Designing a minibinder against a DUF3240 domain-containing protein

The target is a DUF3240 domain-containing protein from Gammaproteobacteria: MTDPRLLTLLAPRERRDDFVDALMSRDDLSGFTLLPALGFSREHSHFSIPEQVAGYREFDRFEVLVEALDLPPLLEHLSASCGRERLRYWVSRVTAEGHLPVPS

The starting design is a 92-residue minibinder: SVDDPNAAIAALQEFLSSGSGGGDDWFFVDGVSESTPEMFRAANEVIAELLEAGDEESREMLEELKLAKAYELAQLIEQQREREERERRRRR

The two are predicted to dock like this:
């Protein structure tokens, strides 16, 4: 990669298949990581009634390594999977990336 | 934190009510294993059954299970706060 970036997105667990399908439909991605997460809100209005009883919401943390130039169209593509929800993401700089073993 | 569930829950409630979470709508605990949400789902199913039963024995069991669940959630939040604090120090 020339200018690698790390996209991190927290999506509700019930939207997993939509986001996996959206990411898998992109032939310009090398892959992504999916990690379970739990969300806790300081605002009661962010919970459905069952979630108010549970005290948390299940999320997936998606991590996607992409070229900086490919990031805007990727974000637009993923926006179609949000429905009416506003989802937290952030982008980090990547100082170096590669594959092990390193070339000798 | 490890010894007194009521103290851990009170600390969690104070943390969530203080609003010091950096502007996000959610406080996230990540890096959990797949078994962690499965365990809480199972506990929630038992809680739902006890609520529907409604007799005195079920109410006692419900309160104990809710306390145990709240304690485990508080422990996960505390672990995440410790990781974030360690990361902030490392960036200095």
């Amino acid at each position: 990669m020339t200018d690698p970036r790390l996209l991190t997105l927290l999506a509700p667990r019930e939207r997993r298949d939509d986001f996996v399908d959206a990411l898998m439909s992109r032939d310009d991605l090398s892959g992504f990581t999916l990690l379970p997460a739990l969300g806790f809100s300081r605002e009661h209005s962010h919970f459905s009634i069952p979630e108010q009883v549970a005290g948390y919401r299940e999320f997936d943390r998606f991590e996607v390594l992409v070229e900086a130039l490919d990031l805007p169209p990727l974000l637009e593509h993923l926006s179609a999977s949000c429905g009416r929800e506003r989802l937290r993401y952030w982008v980090s700089r990547v100082t170096a990336e590669g594959h092990l073993p390193v070339p000798s | 934190s490890v010894d007194d569930p009521n103290a851990a829950i009170a600390a969690l409630q104070e943390f969530l009510s203080s609003g010091s979470g950096g502007g996000d709508d959610w406080f996230f605990v990540d890096g959990v294993s797949e078994s962690t949400p499965e365990m809480f789902r199972a506990a929630n199913e038992v809680i739902a059954e006890l609520l529907e039963a409604g007799d005195e024995e079920s109410r006692e069991m419900l309160e104990e299970l809710k306390l145990a669940k709240a304690y485990e959630l508080a422990q996960l939040i505390e672990q995440q706060r410790e990781r974030e604090e360690r990361e902030r120090r490392r960036r200095r």

The site runs along a target strand from Pro36 to Phe40, through the loop that follows, and on to Arg57, Glu58, Phe59 and Arg61. The binder's first strand pairs with it through backbone hydrogen bonds, from binder Phe27 to target Phe40 and from binder Val29 to target Leu38. Its second and third helices pack alongside, against target Leu38, Phe40 and Tyr56. All structures here, and all verdicts on what a substitution does to binding, come from computation rather than experiment.

Candidate 1. F27W is predicted to weaken binding greatly. Binder Phe27 both hydrogen-bonds to and packs against target Phe40, whereas the tryptophan variant has no reliable pose. The larger ring may be hard to accommodate in the starting design, though there are no dependable contacts to confirm this.

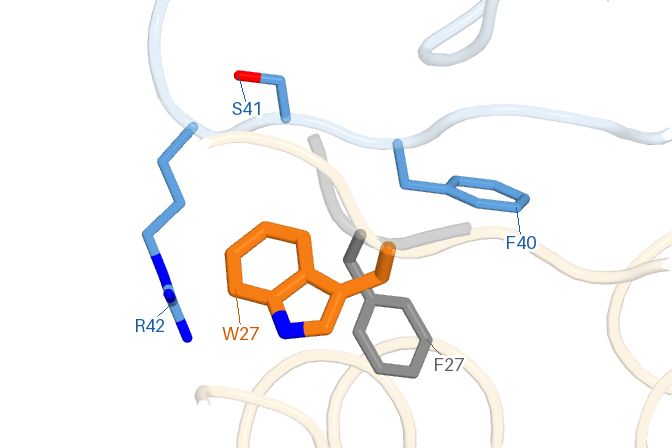
F27W near target Phe40, Ser41 and Arg42, with the old side chain in gray, the new one in orange and target residues in blue. Only one of the repeated predictions is pictured each time, with dashes for its possible hydrogen bonds; only those that persist from model to model count as bonds in the text.

Candidate 2. S20Y, D25T and E34I together rank far lower than the starting design. The original residues only graze the target: binder Ser20 at Arg42, Asp25 around Phe40 to His46, and Glu34 at Pro36. The variant cannot be placed with confidence, and such light contacts do not explain why.

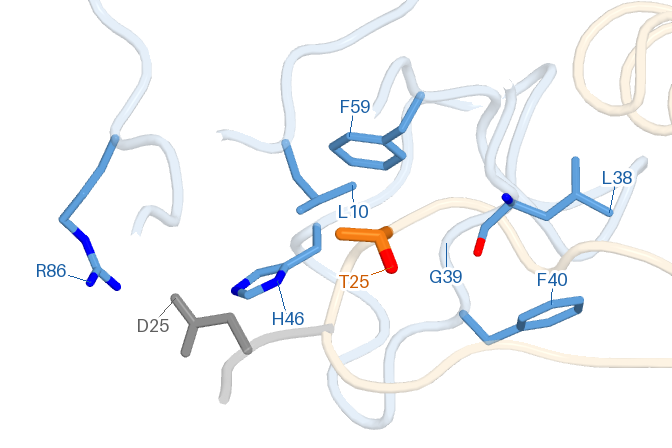
D25T overlaid on the earlier pose, with target residues including Gly39, Phe40 and His46.

Candidate 3. The combination of F28M, V29L and E34Y is expected to hurt badly. Binder Phe28 lies against target Leu10, Gly39 and Phe59, and binder Val29 against target Phe40. No convincing complex emerges. Giving up a flat ring and a strand-favoring valine could both be costly, but the three effects cannot be separated.

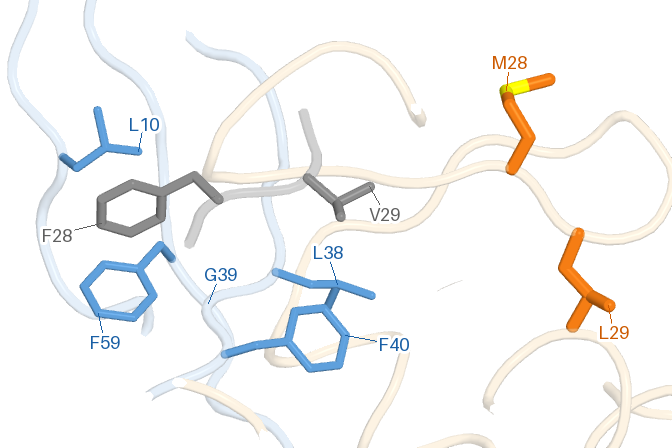
F28M and V29L overlaid on the earlier pose, with target Leu10, Leu38, Gly39, Phe40 and Phe59.

Candidate 4. With F27W, V29L and K69R, the design is predicted to bind much more weakly. Both strand-pairing residues change, as does binder Lys69, which hydrogen-bonds to the backbone of target Ala54. The pose is again uncertain. F27W alone has that effect, so little can be learned about its companions.

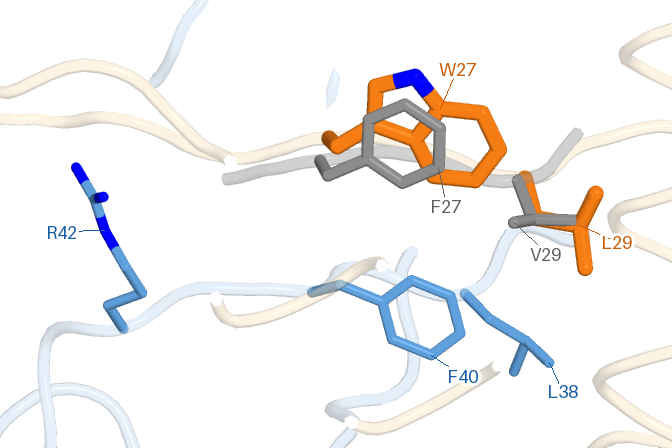
V29L and F27W beside target Leu38, Phe40 and Arg42.

Candidate 5. D24V is predicted to be highly damaging. Binder Asp24 sits in a loop with no lasting target contact, yet the valine variant loses any well-defined pose. The contacts offer no explanation, although a branched side chain might restrict the shapes this loop can take.

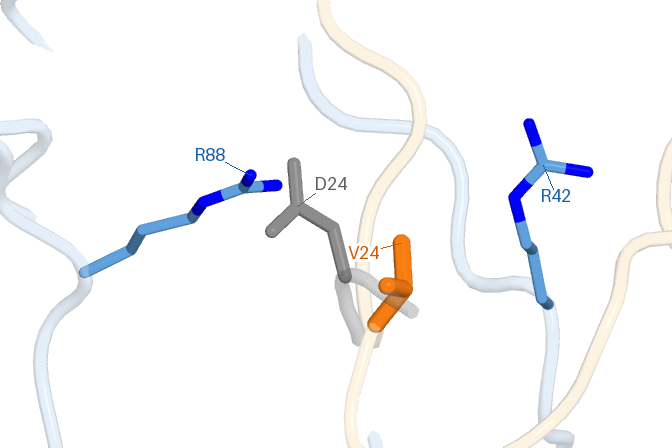
D24V with target Arg42 and Arg88.

Candidate 6. F27Q, F40L and K69L rank far below the starting design. They remove the binder ring lying on target Phe40, shrink the one lying on target Leu38 and Tyr56, and take away the amine that bonds to target Ala54. Without a trustworthy pose, the loss cannot be assigned to any one of them.

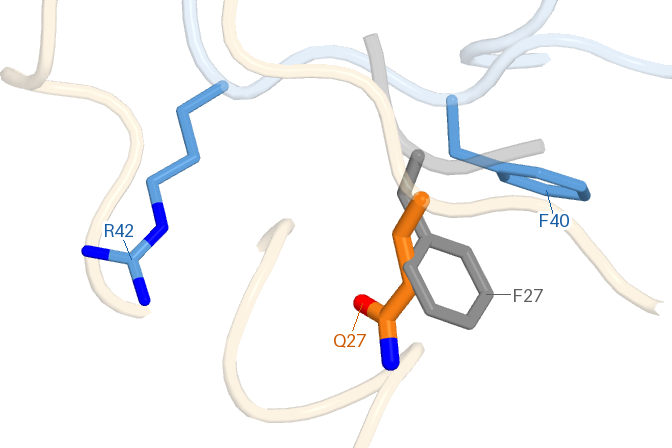
F27Q next to target Phe40 and Arg42.

Candidate 7. P37L is predicted to strengthen binding. In the binder's second helix, Pro37 rests against target Glu58, while Leu37 reaches target Pro36 and Leu38. Binder Val32 shifts from target Pro36 to Leu38, and binder Asn44 gains packing against target Ala54. Leucine's greasy side chain probably suits this nonpolar patch better. This becomes the best design so far, and P37L is carried forward.

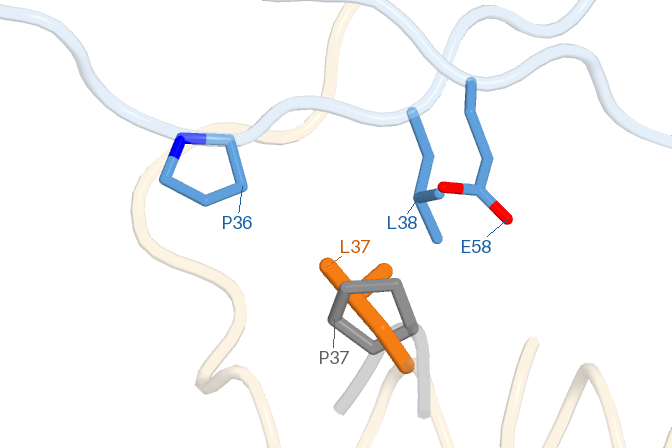
P37L among target Pro36, Leu38 and Glu58.

Candidate 8. Adding G19F, F27W and F40L gives a design predicted to bind more tightly still. Where binder Gly19 only brushed target Arg42, Phe19 forms a hydrogen bond to it through its backbone. Binder Trp27 keeps the strand pairing but no longer packs against target Phe40, and binder Leu40 stays on target Tyr56. Leu12, Gln13 and Leu16 of the binder's first helix now gather on target Phe47, while binder Trp26 lets go of target His46 and Phe47, and binder Leu37 of target Leu38. Recruiting that helix may account for the gain, but no single substitution can be credited. F27W, damaging alone in the starting design, evidently depends on its surroundings. All three are kept in the new best design so far.

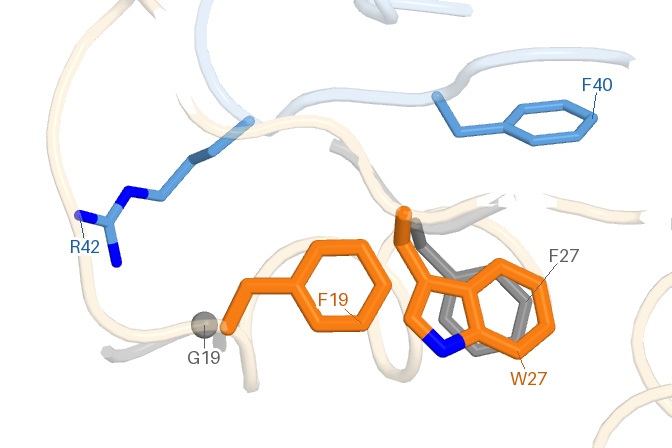
F27W and G19F near target Phe40 and Arg42.

Candidate 9. V29I ranks lower than the best design so far. Isoleucine preserves valine's backbone bond to target Leu38 and its packing on target Phe40, but binder Leu51 loses touch with target Glu51. The extra carbon may nudge a close-fitting interface, though the local contacts reveal no cause.

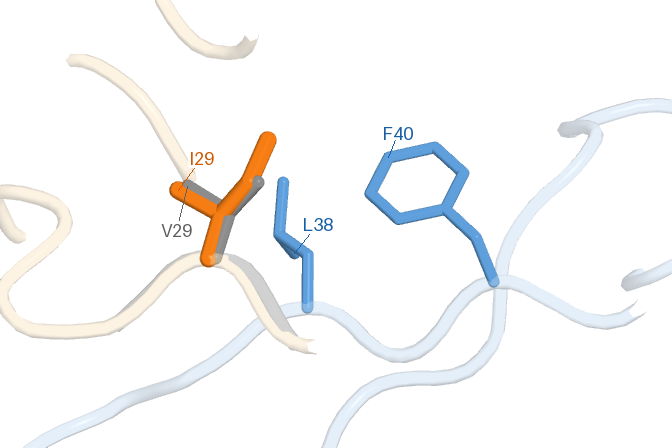
V29I beside target Leu38 and Phe40.

Candidate 10. G31L is expected to hurt. Binder Gly31, in the loop after the strand, makes a backbone hydrogen bond with target Pro36, which Leu31 merely grazes. Glycine can adopt backbone angles that are awkward for leucine, and the bond may depend on them. The binder's first helix also comes off target Phe47, and binder Trp26 returns to target His46 and Phe47.

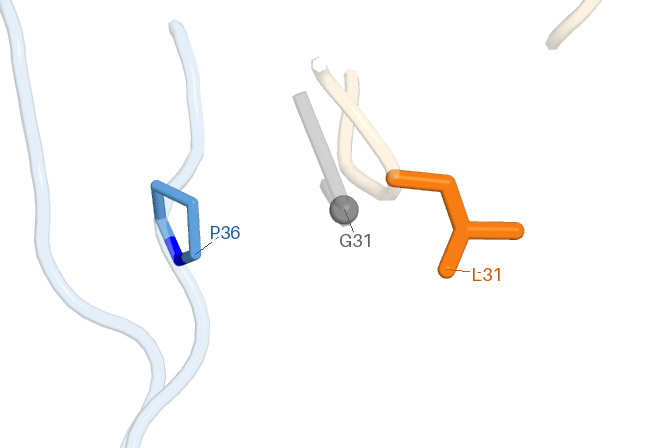
G31L next to target Pro36.

Candidate 11. S20Y, this time alone, is predicted to weaken binding. Like the serine, binder Tyr20 hardly meets target Arg42, so the ring adds no useful packing. Binder Trp26 again replaces the first helix on target Phe47, suggesting that bulk here disturbs the loop between helix and strand.

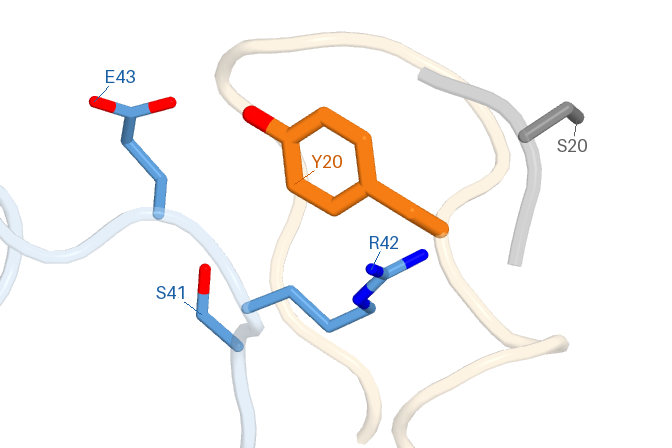
S20Y near target Ser41, Arg42 and Glu43.

Candidate 12. F19G, V29I and N44P are predicted to be severely damaging, and leave no credible pose. Binder Phe19 supplies the backbone bond to target Arg42, and binder Asn44 touches target Val53 and Ala54 while hydrogen-bonding to target Tyr56. Proline cannot make that side-chain bond and may kink the helix. V29I already ranks lower alone, so the blame may be shared.

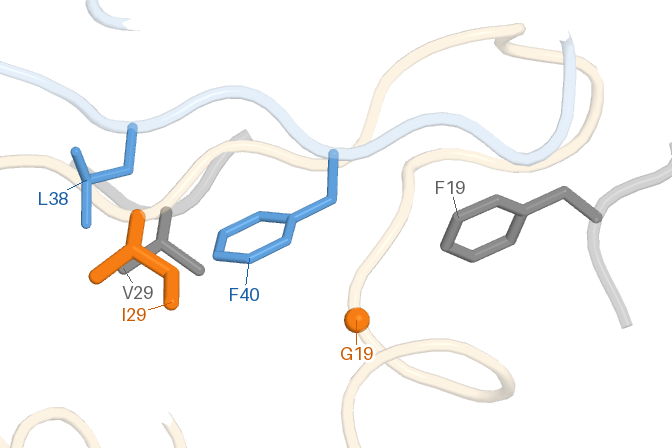
V29I and F19G, shown with target Leu38 and Phe40.

Candidate 13. With F28L, predicted binding is much weaker. Binder Phe28 spans target Leu10, Gly39 and Phe59, but leucine reaches only Leu10, and the first helix leaves target Phe47. Because target Gly39 has no side chain, it probably leaves a space that a broad, flat ring fills well.

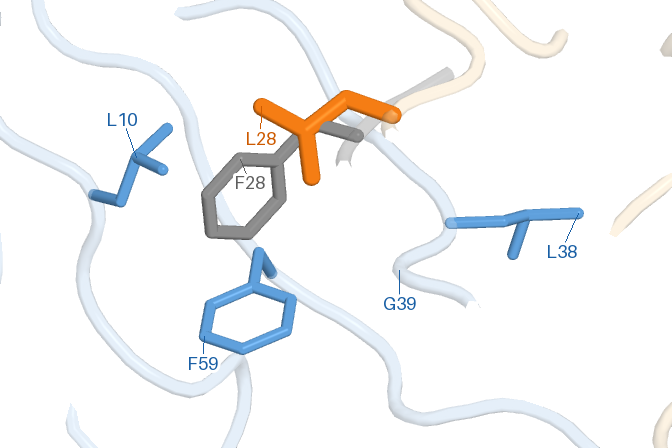
F28L among target Leu10, Leu38, Gly39 and Phe59.

Candidate 14. L40V ranks far lower. Binder Val40 still touches target Tyr56, as the leucine does, and binder Leu37 regains target Leu38, but the first helix loses target Phe47. Valine is shorter and less comfortable in a helix than leucine or the original phenylalanine, which may matter more than the retained contact suggests.

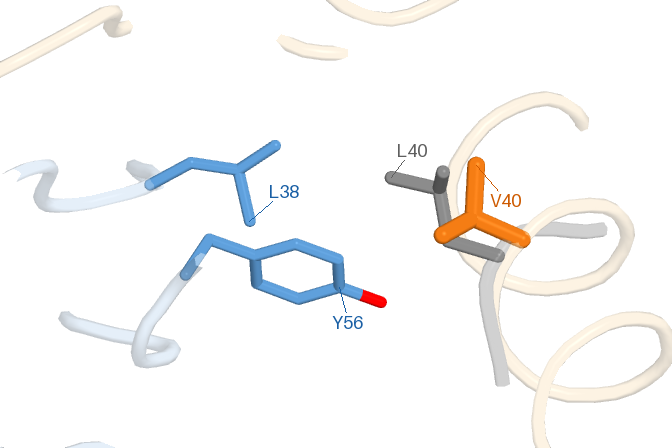
L40V with target Leu38 and Tyr56.

Candidate 15. F28V is expected to hurt greatly. Like leucine, valine keeps target Leu10 but misses Gly39 and Phe59, and the first helix again parts from target Phe47. A new backbone hydrogen bond from binder Ser17 to target Arg42 does not compensate. Two isolated substitutions now suggest that hydrophobicity is not enough here without the ring's reach.

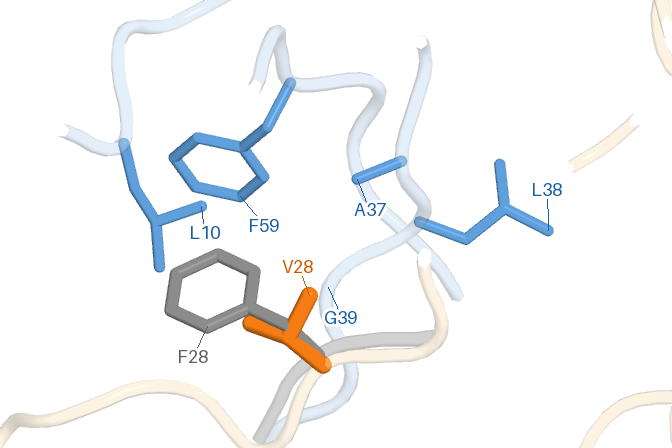
F28V with target Leu10, Ala37, Leu38, Gly39 and Phe59.

Candidate 16. Together, I9Y, D25F and R41E are predicted to weaken binding sharply. Binder position 9 makes no persistent contact before or after, while binder Phe25 gains a backbone hydrogen bond to target Ser41. Binder Arg41 forms a salt bridge with target Glu58, despite lying near target Arg13, whereas Glu41 puts two negative charges together. That repulsion is a plausible cause, though it is not tested alone. Binder Trp27 gains packing on target Phe40, but the first helix loses target Phe47.

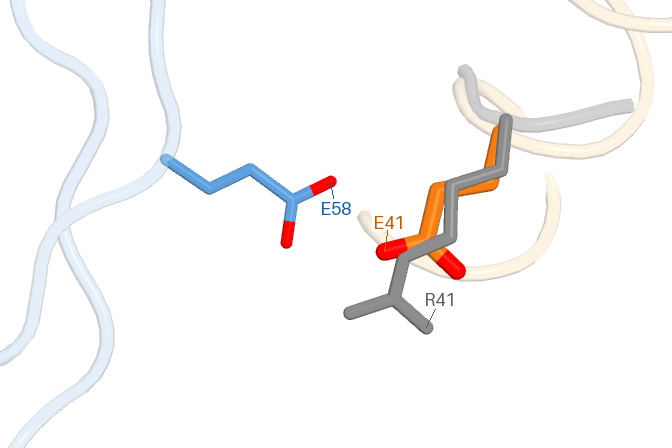
R41E beside target Glu58.

Candidate 17. N44A is predicted to be very damaging. Binder Asn44 packs against target Val53 and Ala54 and hydrogen-bonds to target Tyr56, and alanine keeps none of this. Binder Leu12 also loses target Phe47, and binder Leu51 loses target Glu51. Since alanine suits helices, the cost likely comes from the missing amide and its contacts.

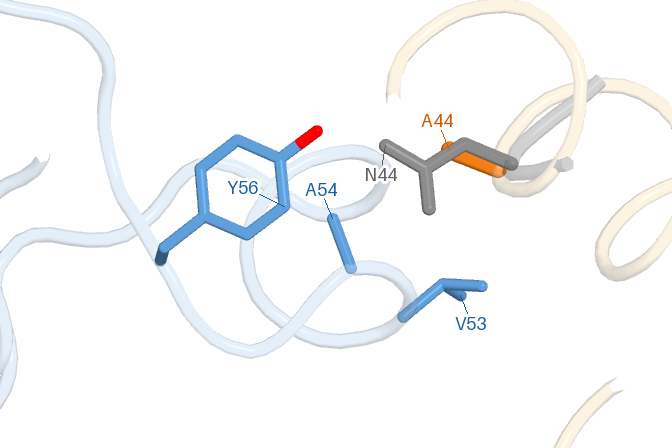
N44A near target Val53, Ala54 and Tyr56.

Candidate 18. L12T, S20L and R41P rank far below the best design so far. They shorten binder Leu12, which packs on target Phe47, enlarge binder Ser20 near target Arg42, and trade the salt bridge to target Glu58 for a proline in a helix. Any could contribute, and the modelled pose is too uncertain to tell.

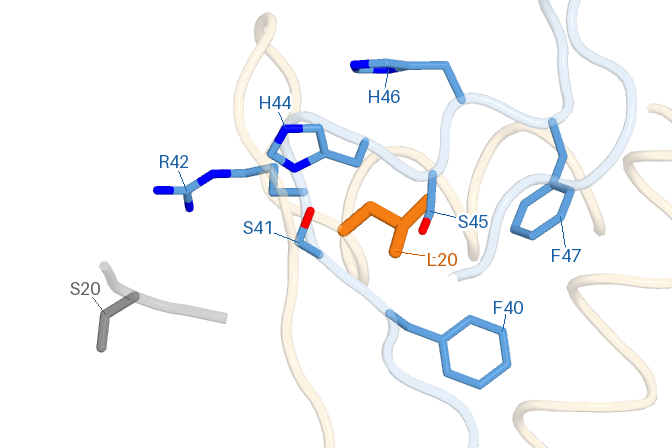
S20L overlaid on the earlier pose, with target residues including Ser41, Arg42, His46 and Phe47.

Candidate 8 is the best design overall, carrying G19F, F27W, P37L and F40L. It ranks far higher than the start, and its interface is predicted with confidence. Its sequence is: SVDDPNAAIAALQEFLSSFSGGGDDWWFVDGVSESTLEMLRAANEVIAELLEAGDEESREMLEELKLAKAYELAQLIEQQREREERERRRRR

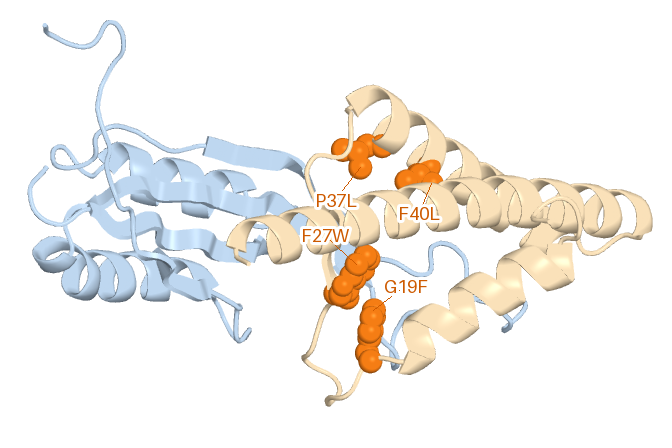
The whole final complex, with the target in pale blue, the binder in pale orange and side chains that differ from the start as orange spheres.

The predictions favor a binder that pairs its backbone with target Pro36, Leu38 and Phe40, then surrounds that pairing with well-fitted side chains. On the binder's strand, they prefer phenylalanine at 28 to cover target Leu10, Gly39 and Phe59, and valine over isoleucine at 29, with glycine just beyond at 31. In the second helix, they favor leucine at 37 near target Pro36, leucine over valine at 40, and asparagine at 44 for target Tyr56. Arginine at 41, facing target Glu58, also looks suitable, though it is only ever changed alongside other residues.

The preferred arrangement also sets binder Leu12, Gln13 and Leu16 against target Phe47, packing that many lower-ranked variants lose. Binder Phe19 and Trp27 are supported only in combination with Leu40, in a design already carrying Leu37. The predictions argue against smaller aliphatic residues at binder position 28, alanine at 44 and bulky loop residues such as Tyr20 or Leu31. More tentatively, they discourage proline at 41 or 44 and a negative charge opposite target Glu58.